# Fitting a helical minibinder to YbeY

Our starting design is a three-helix minibinder that lays its second helix across the endoribonuclease YbeY from Francisellaceae. Every structure and outcome here comes from a model's prediction, not from an experiment.

Target: MKRKLKMDNLNINFINDDEHPIPSQDLLLKCLQLVADKHHISHAEVNLNIVSNDEIQQINKQFRNKDKPTNIISFEFEKPQGLPDDIANDFLGDIVIAPAVLENEAKEQNKEINDHWQHIFIHGLLHLLGYDHQDDQEAEVMENLEIQLLAQLGIANPYIEQENQNGR

Starting binder: QSLAELIKRLLEPAAEAVEEGNRVAYIQFRSIVFILKKIAEKRGDNKEMMEFLESLYEEFEELFEEQMRRQ

Near the start of helix 2, binder R23 and V24 meet a target helix carrying Q58, I59, Q62 and F63. In the middle, binder R30 and S31 hydrogen-bond to the target's strands. Farther along, binder I39 reaches target P84 and I87. Helices 1 and 3 add contacts at the sides.

Each mutant is compared with the parent, the best design so far. Mutations always refer to the binder.

## Helix 2 and its flanks

Problem: What happens with I27V/K38S, which shortens two side chains on helix 2?

Solution: The mutant is predicted to bind worse. In the parent, I27 rests against target I59, F75 and D94, and K38 against target E45. Shorter side chains may fall short of these partners, but the mutant's placement is too uncertain to tell.

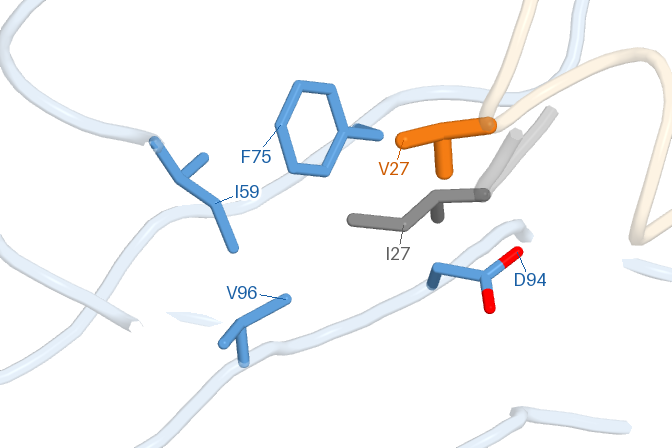
I27V near target I59, F75 and D94, with the old side chain gray, the new one orange and target residues blue. Only one of the repeated predictions is pictured each time, with dashes for its possible hydrogen bonds; the text counts only contacts that most of the models share.

Problem: How does L6Y/N22P, in helix 1 and the following loop, fare?

Solution: The predicted effect is negative. Binder L6 only grazes target Q81, G82 and L83, and binder N22 brushes target Q62. Those light contacts explain little, and the mutant cannot be placed reliably.

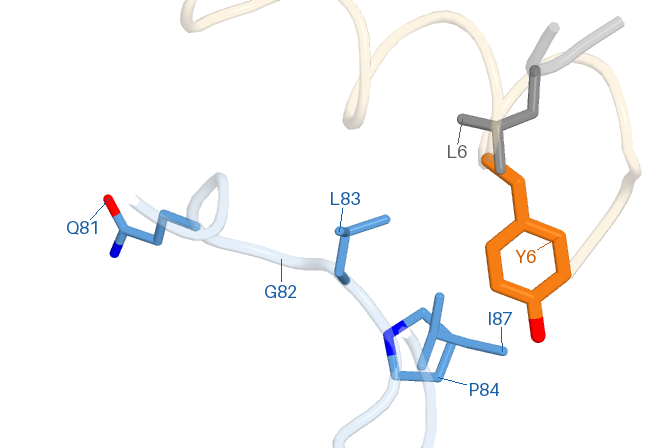
L6Y beside target Q81, G82 and L83.

Problem: What about two arginines, I27R/F64R?

Solution: The modelled interaction gets weaker, with no dependable pose. Binder F64 hardly meets target E55, whereas I27 occupies a partly hydrophobic site. Burying a charge beside target I59 and F75 could be costly, even with target D94 nearby.

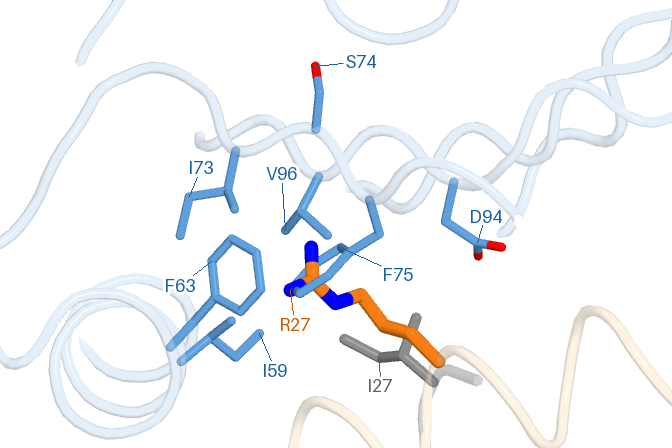
I27R, laid onto the parent's pose, near target I59, F75 and D94.

## The ends of helix 2

Problem: What does K38R/R43Y do at the far end of helix 2?

Solution: It is predicted to be neutral. Binder R38 forms salt bridges with target E45 and D90, where lysine simply leaned on E45. Position 43 trades target P84 for I87. Meanwhile, binder G21 loses its backbone hydrogen bond to target Q62 and binder I39 leaves target P84, so gains and losses may cancel.

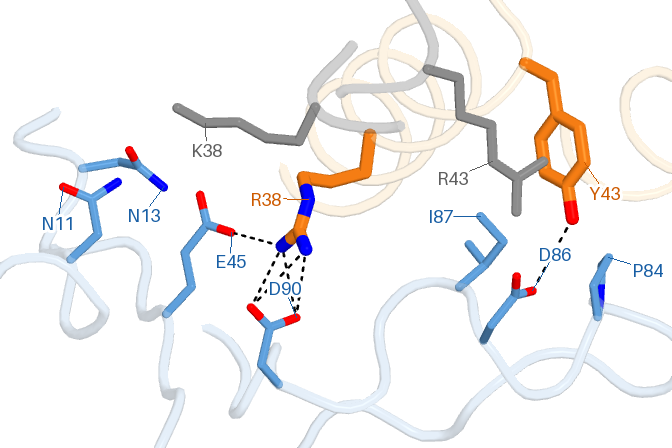
K38R/R43Y with target E45, P84, I87 and D90.

Problem: Does G21D/I39V change the picture?

Solution: Predicted binding stays about the same. Binder D21 keeps the bond to target Q62, which uses the backbone. The smaller V39 holds target P84 but releases I87, which binder I35 picks up, perhaps compensating.

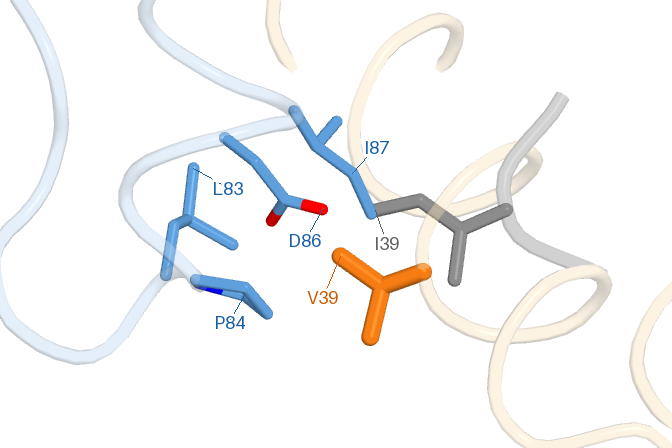
I39V beside target P84 and I87.

Problem: How does R23G/I39M compare?

Solution: The predicted effect is roughly nil. Glycine removes the side chain that hydrogen-bonds to target Q58 and lies along target I59 and Q62, while methionine replaces the isoleucine facing target P84 and I87. With the mutant's pose in doubt, the contacts cannot explain this tolerance.

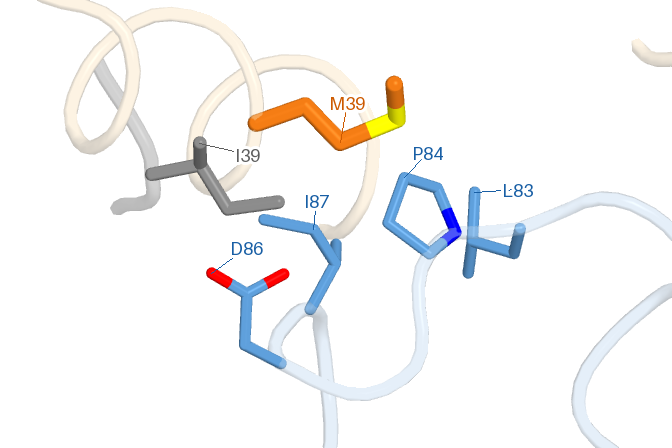
I39M near target P84 and I87.

Problem: What follows from K38E/Y57W, which includes a charge reversal?

Solution: This mutant is predicted to bind about as well as the parent. Binder K38 lies against target E45, and binder Y57 skims target I15. A glutamate might be expected to repel E45, yet no penalty appears, and the pose is too uncertain to say why.

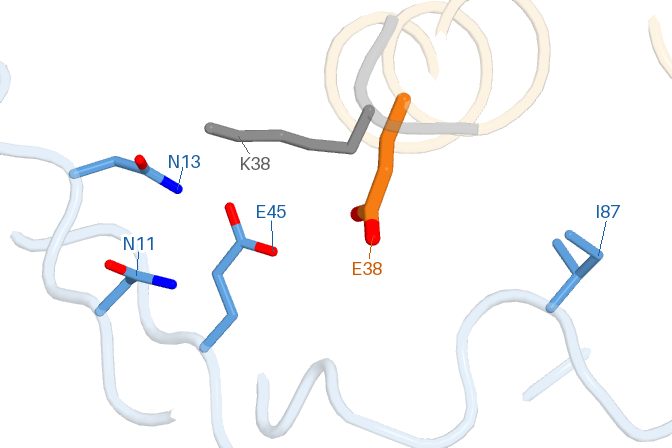
K38E near target N13 and E45.

Problem: And I35K/Y57E, which introduces charges on helices 2 and 3?

Solution: The pair is predicted to weaken binding. Binder I35 nestles against target F77 and F91, aromatic rings that offer lysine no opposite charge. That seems a likelier cause than changing the lightly engaged Y57, though no trustworthy pose emerges.

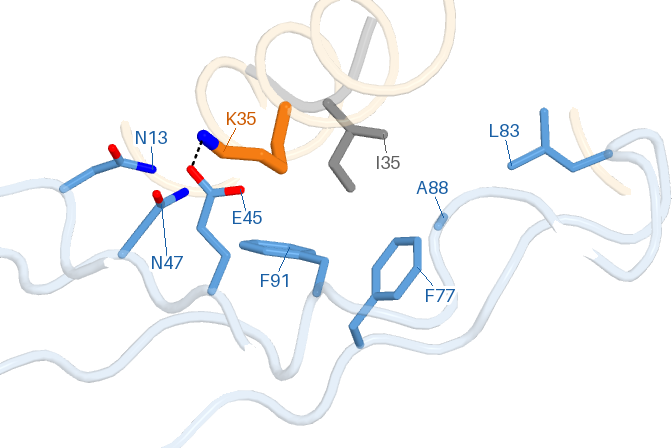
I35K near target F77, L83 and F91.

## Along the contact face

Problem: What do the hydrophobic replacements R23I/S55V do?

Solution: The mutant is predicted to bind better and becomes the parent. Binder I23 gives up arginine's hydrogen bond to target Q58 but still covers Q58, I59 and Q62, keeping the backbone bond to Q62. Binder F34 gains target F91, while position 55 stays off the interface. Isoleucine may offer similar packing with less flexibility to lose, although the mutations are not tested separately.

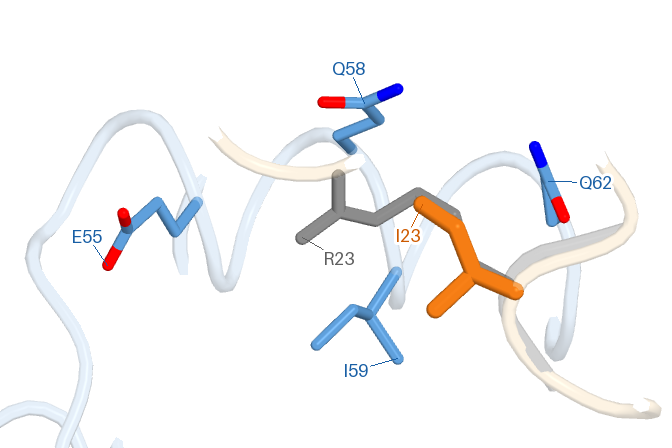
R23I against target Q58, I59 and Q62.

Problem: How do the conservative swaps I35L/F52Y fare?

Solution: The modelled interaction gets stronger, and both are carried forward. Binder L35 keeps target F77 and F91 but drops L83, and position 52 has no lasting target contact before or after. Elsewhere, binder L6 settles against target G82, and binder M68 gains a backbone hydrogen bond with target Q58. A subtle reseating may be responsible.

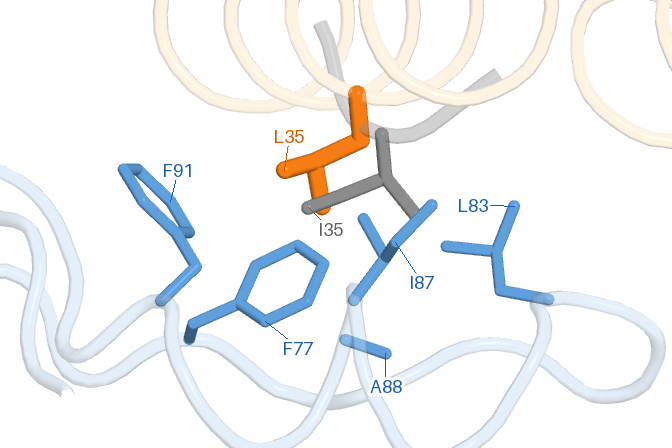
I35L with target F77, L83 and F91.

Problem: What comes of S31T/Q71D, in mid-helix 2 and at the C-terminus?

Solution: It is predicted to be deleterious. Binder T31 retains serine's contacts with target F91 and D94, adding target F77 and a hydrogen bond to N47. However, binder D71 leaves target Q58, binder R30 loses a salt bridge to target D94, and binder L10 and F34 slip off target L83 and E45, respectively. The extra methyl may nudge the helix out of place.

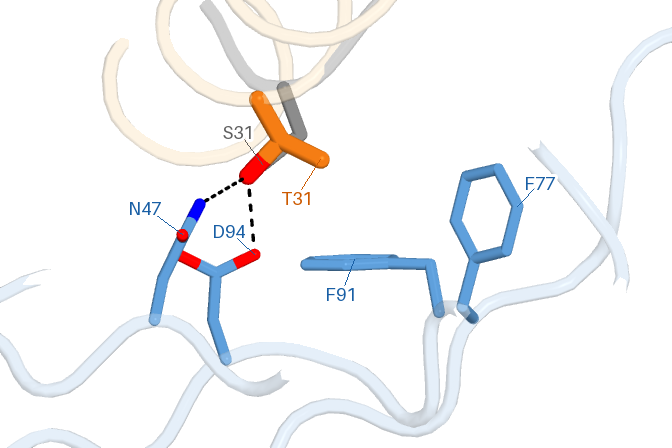
S31T among target N47, F77, F91 and D94.

## Helices 1 and 3

Problem: What happens when Q67D/Q71K charges the binder's tail?

Solution: The mutant is predicted to bind far worse. Binder position 67 loses its faint touch on target Q58, and position 71 goes from packing against Q58 to grazing it. Binder I23 gains Q58, but binder F34 and F64 lose target F91 and I59, respectively. These modest shifts do not fully explain so large a drop.

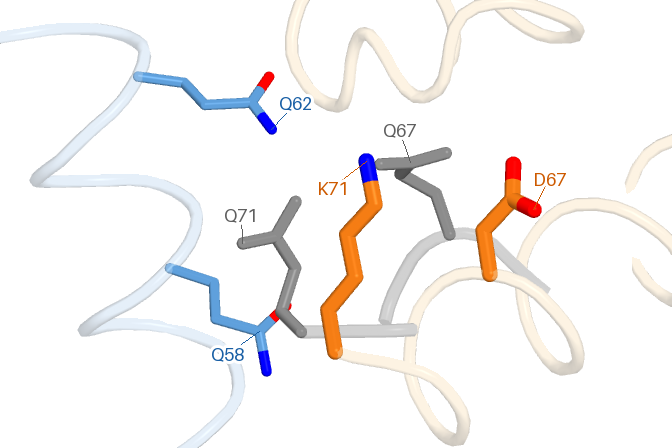
Q67D/Q71K near target Q58 and Q62.

Problem: What is the effect of L10I/Y57P, on helices 1 and 3?

Solution: The predicted effect is strongly negative. Binder I10 keeps leucine's partners, target P80 and L83, while position 57 loses its slight contact with target I15. The R30 salt bridge to target D94 disappears, as does binder F34 and F64 packing on target F91 and I59. Proline lacks a backbone NH and may distort helix 3.

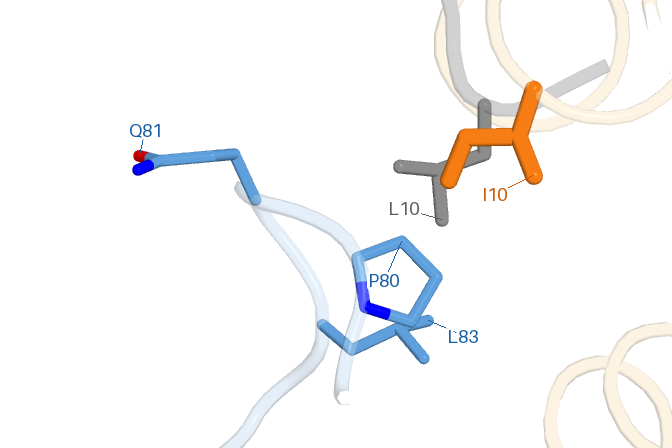
L10I beside target P80 and L83.

Problem: How does L6H/F34V, on helices 1 and 2, compare?

Solution: The modelled interaction gets much weaker, and the pose shifts. Binder H6 stays on target G82, adding a hydrogen bond to its backbone and a contact with P84. Binder V34 keeps target N13 and gains I15, but loses E45 and F91. Binder R9, R30 and L35 also lose links to target Q81, D94 and F77, respectively. Valine may be too short to reach F91.

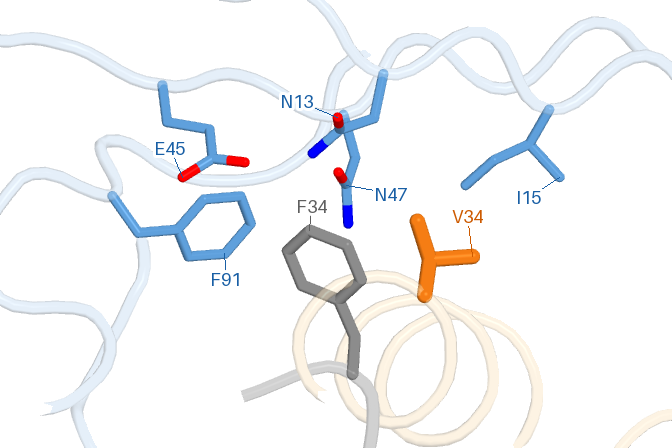
F34V with target N13, I15, E45 and F91.

## Helix 2 over the target's strands

Problem: What do two glutamates, S31E/K38E, do?

Solution: They are predicted to weaken binding greatly. Where serine hydrogen-bonded to target D94, binder E31 presses a like charge against it, and the R30 salt bridge to D94 goes. Binder E38 exchanges lysine's salt bridge with target E45 for contacts with target I87 and the A88 backbone. K38E was tolerated in an earlier mutant, so suspicion falls mainly on position 31.

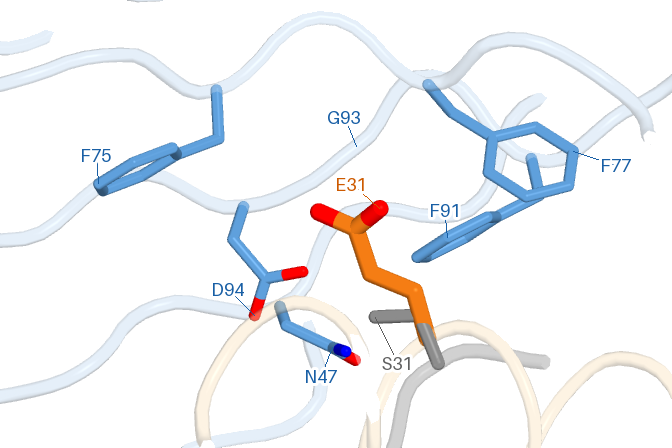
S31E near target F77, F91 and D94.

Problem: How does helix 2 respond to I32Q/K38P?

Solution: Predicted binding is far worse, and the model finds no convincing placement. Glutamine puts a polar group where binder I32 met target P80. Proline removes the K38 salt bridge to target E45 and could kink the main binding helix.

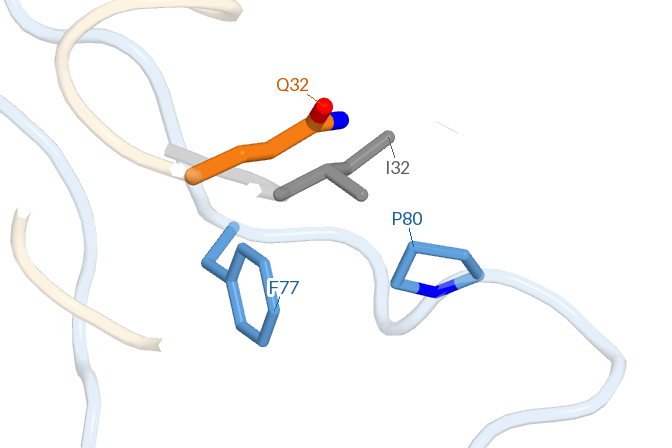
I32Q near target F77 and P80.

Problem: What about two histidines, S31H/M68H?

Solution: The pair is predicted to be highly deleterious. Binder S31 sits by target F91 and D94, where a ring may not fit. Binder M68 spreads over target E55, Q58 and I59, which a stiffer side chain may struggle to match. The pose is unreliable, so both explanations are tentative.

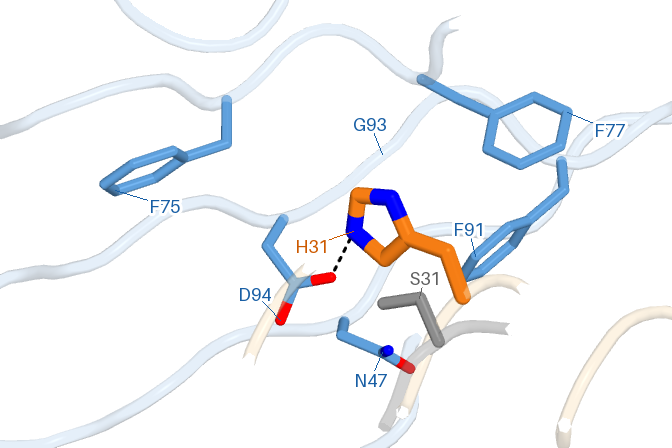
S31H among target N47, F91 and D94.

Problem: What does F34M/I39V do along helix 2?

Solution: The predicted effect is positive, and both mutations are kept. Binder M34 retains target F91 and exchanges N13 and E45 for N47. Binder V39 preserves the contacts with target P84 and I87, and binder I23 gains target Q58. I39V appeared earlier in a neutral pair, hinting that the long, flexible methionine helps, though that parent was different.

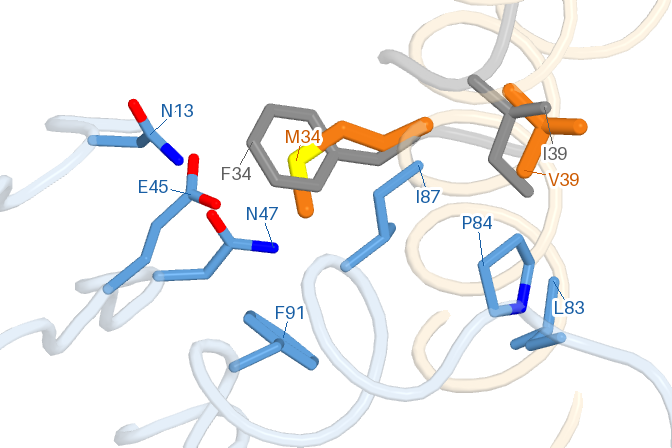
F34M/I39V with target N47, P84, I87 and F91.

## What YbeY wants from a binder

The best design carries R23I/F34M/I35L/I39V/F52Y/S55V. It is predicted to bind far better than the start, with a confidently modelled interface.

Final binder: QSLAELIKRLLEPAAEAVEEGNIVAYIQFRSIVMLLKKVAEKRGDNKEMMEYLEVLYEEFEELFEEQMRRQ

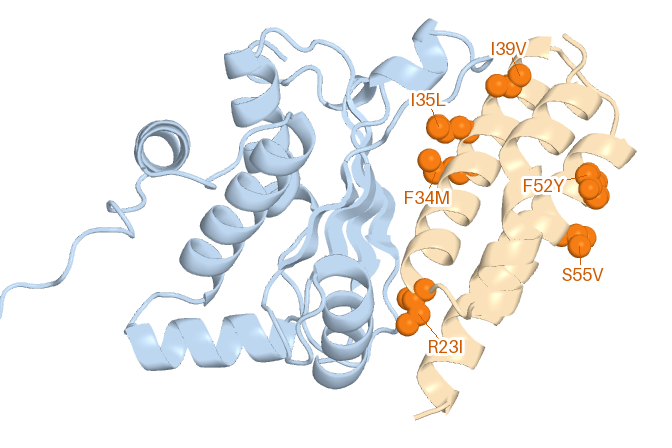
The final complex, with the target pale blue, the binder pale orange and side chains that differ from the start as orange spheres.

The predictions favor a hydrophobic stripe along binder helix 2: I23 against target Q58, I59 and Q62, V24 against target F63 and F75, a long M34 reaching target F91, L35 against target F77 and F91, and V39 by target P84 and I87. Isoleucine remains the favored choice at binder position 27.

Within that stripe, they favor a small, polar S31 hydrogen-bonding to target N47 and D94, with binder R30 forming a salt bridge to D94. Binder K38 and K42 pair with target E45 and D86, although the charge at 38 appears negotiable. On the flanks, binder L6 and L10 cover the target's P80–L83 loop, while F64 and M68 meet target I59.

They disfavor larger or acidic side chains at binder position 31, charges at 27, 35 and the tail, rings at 6, valine at 34, and proline inside a helix. Because every mutant carries a pair of mutations, each single-position lesson remains an inference.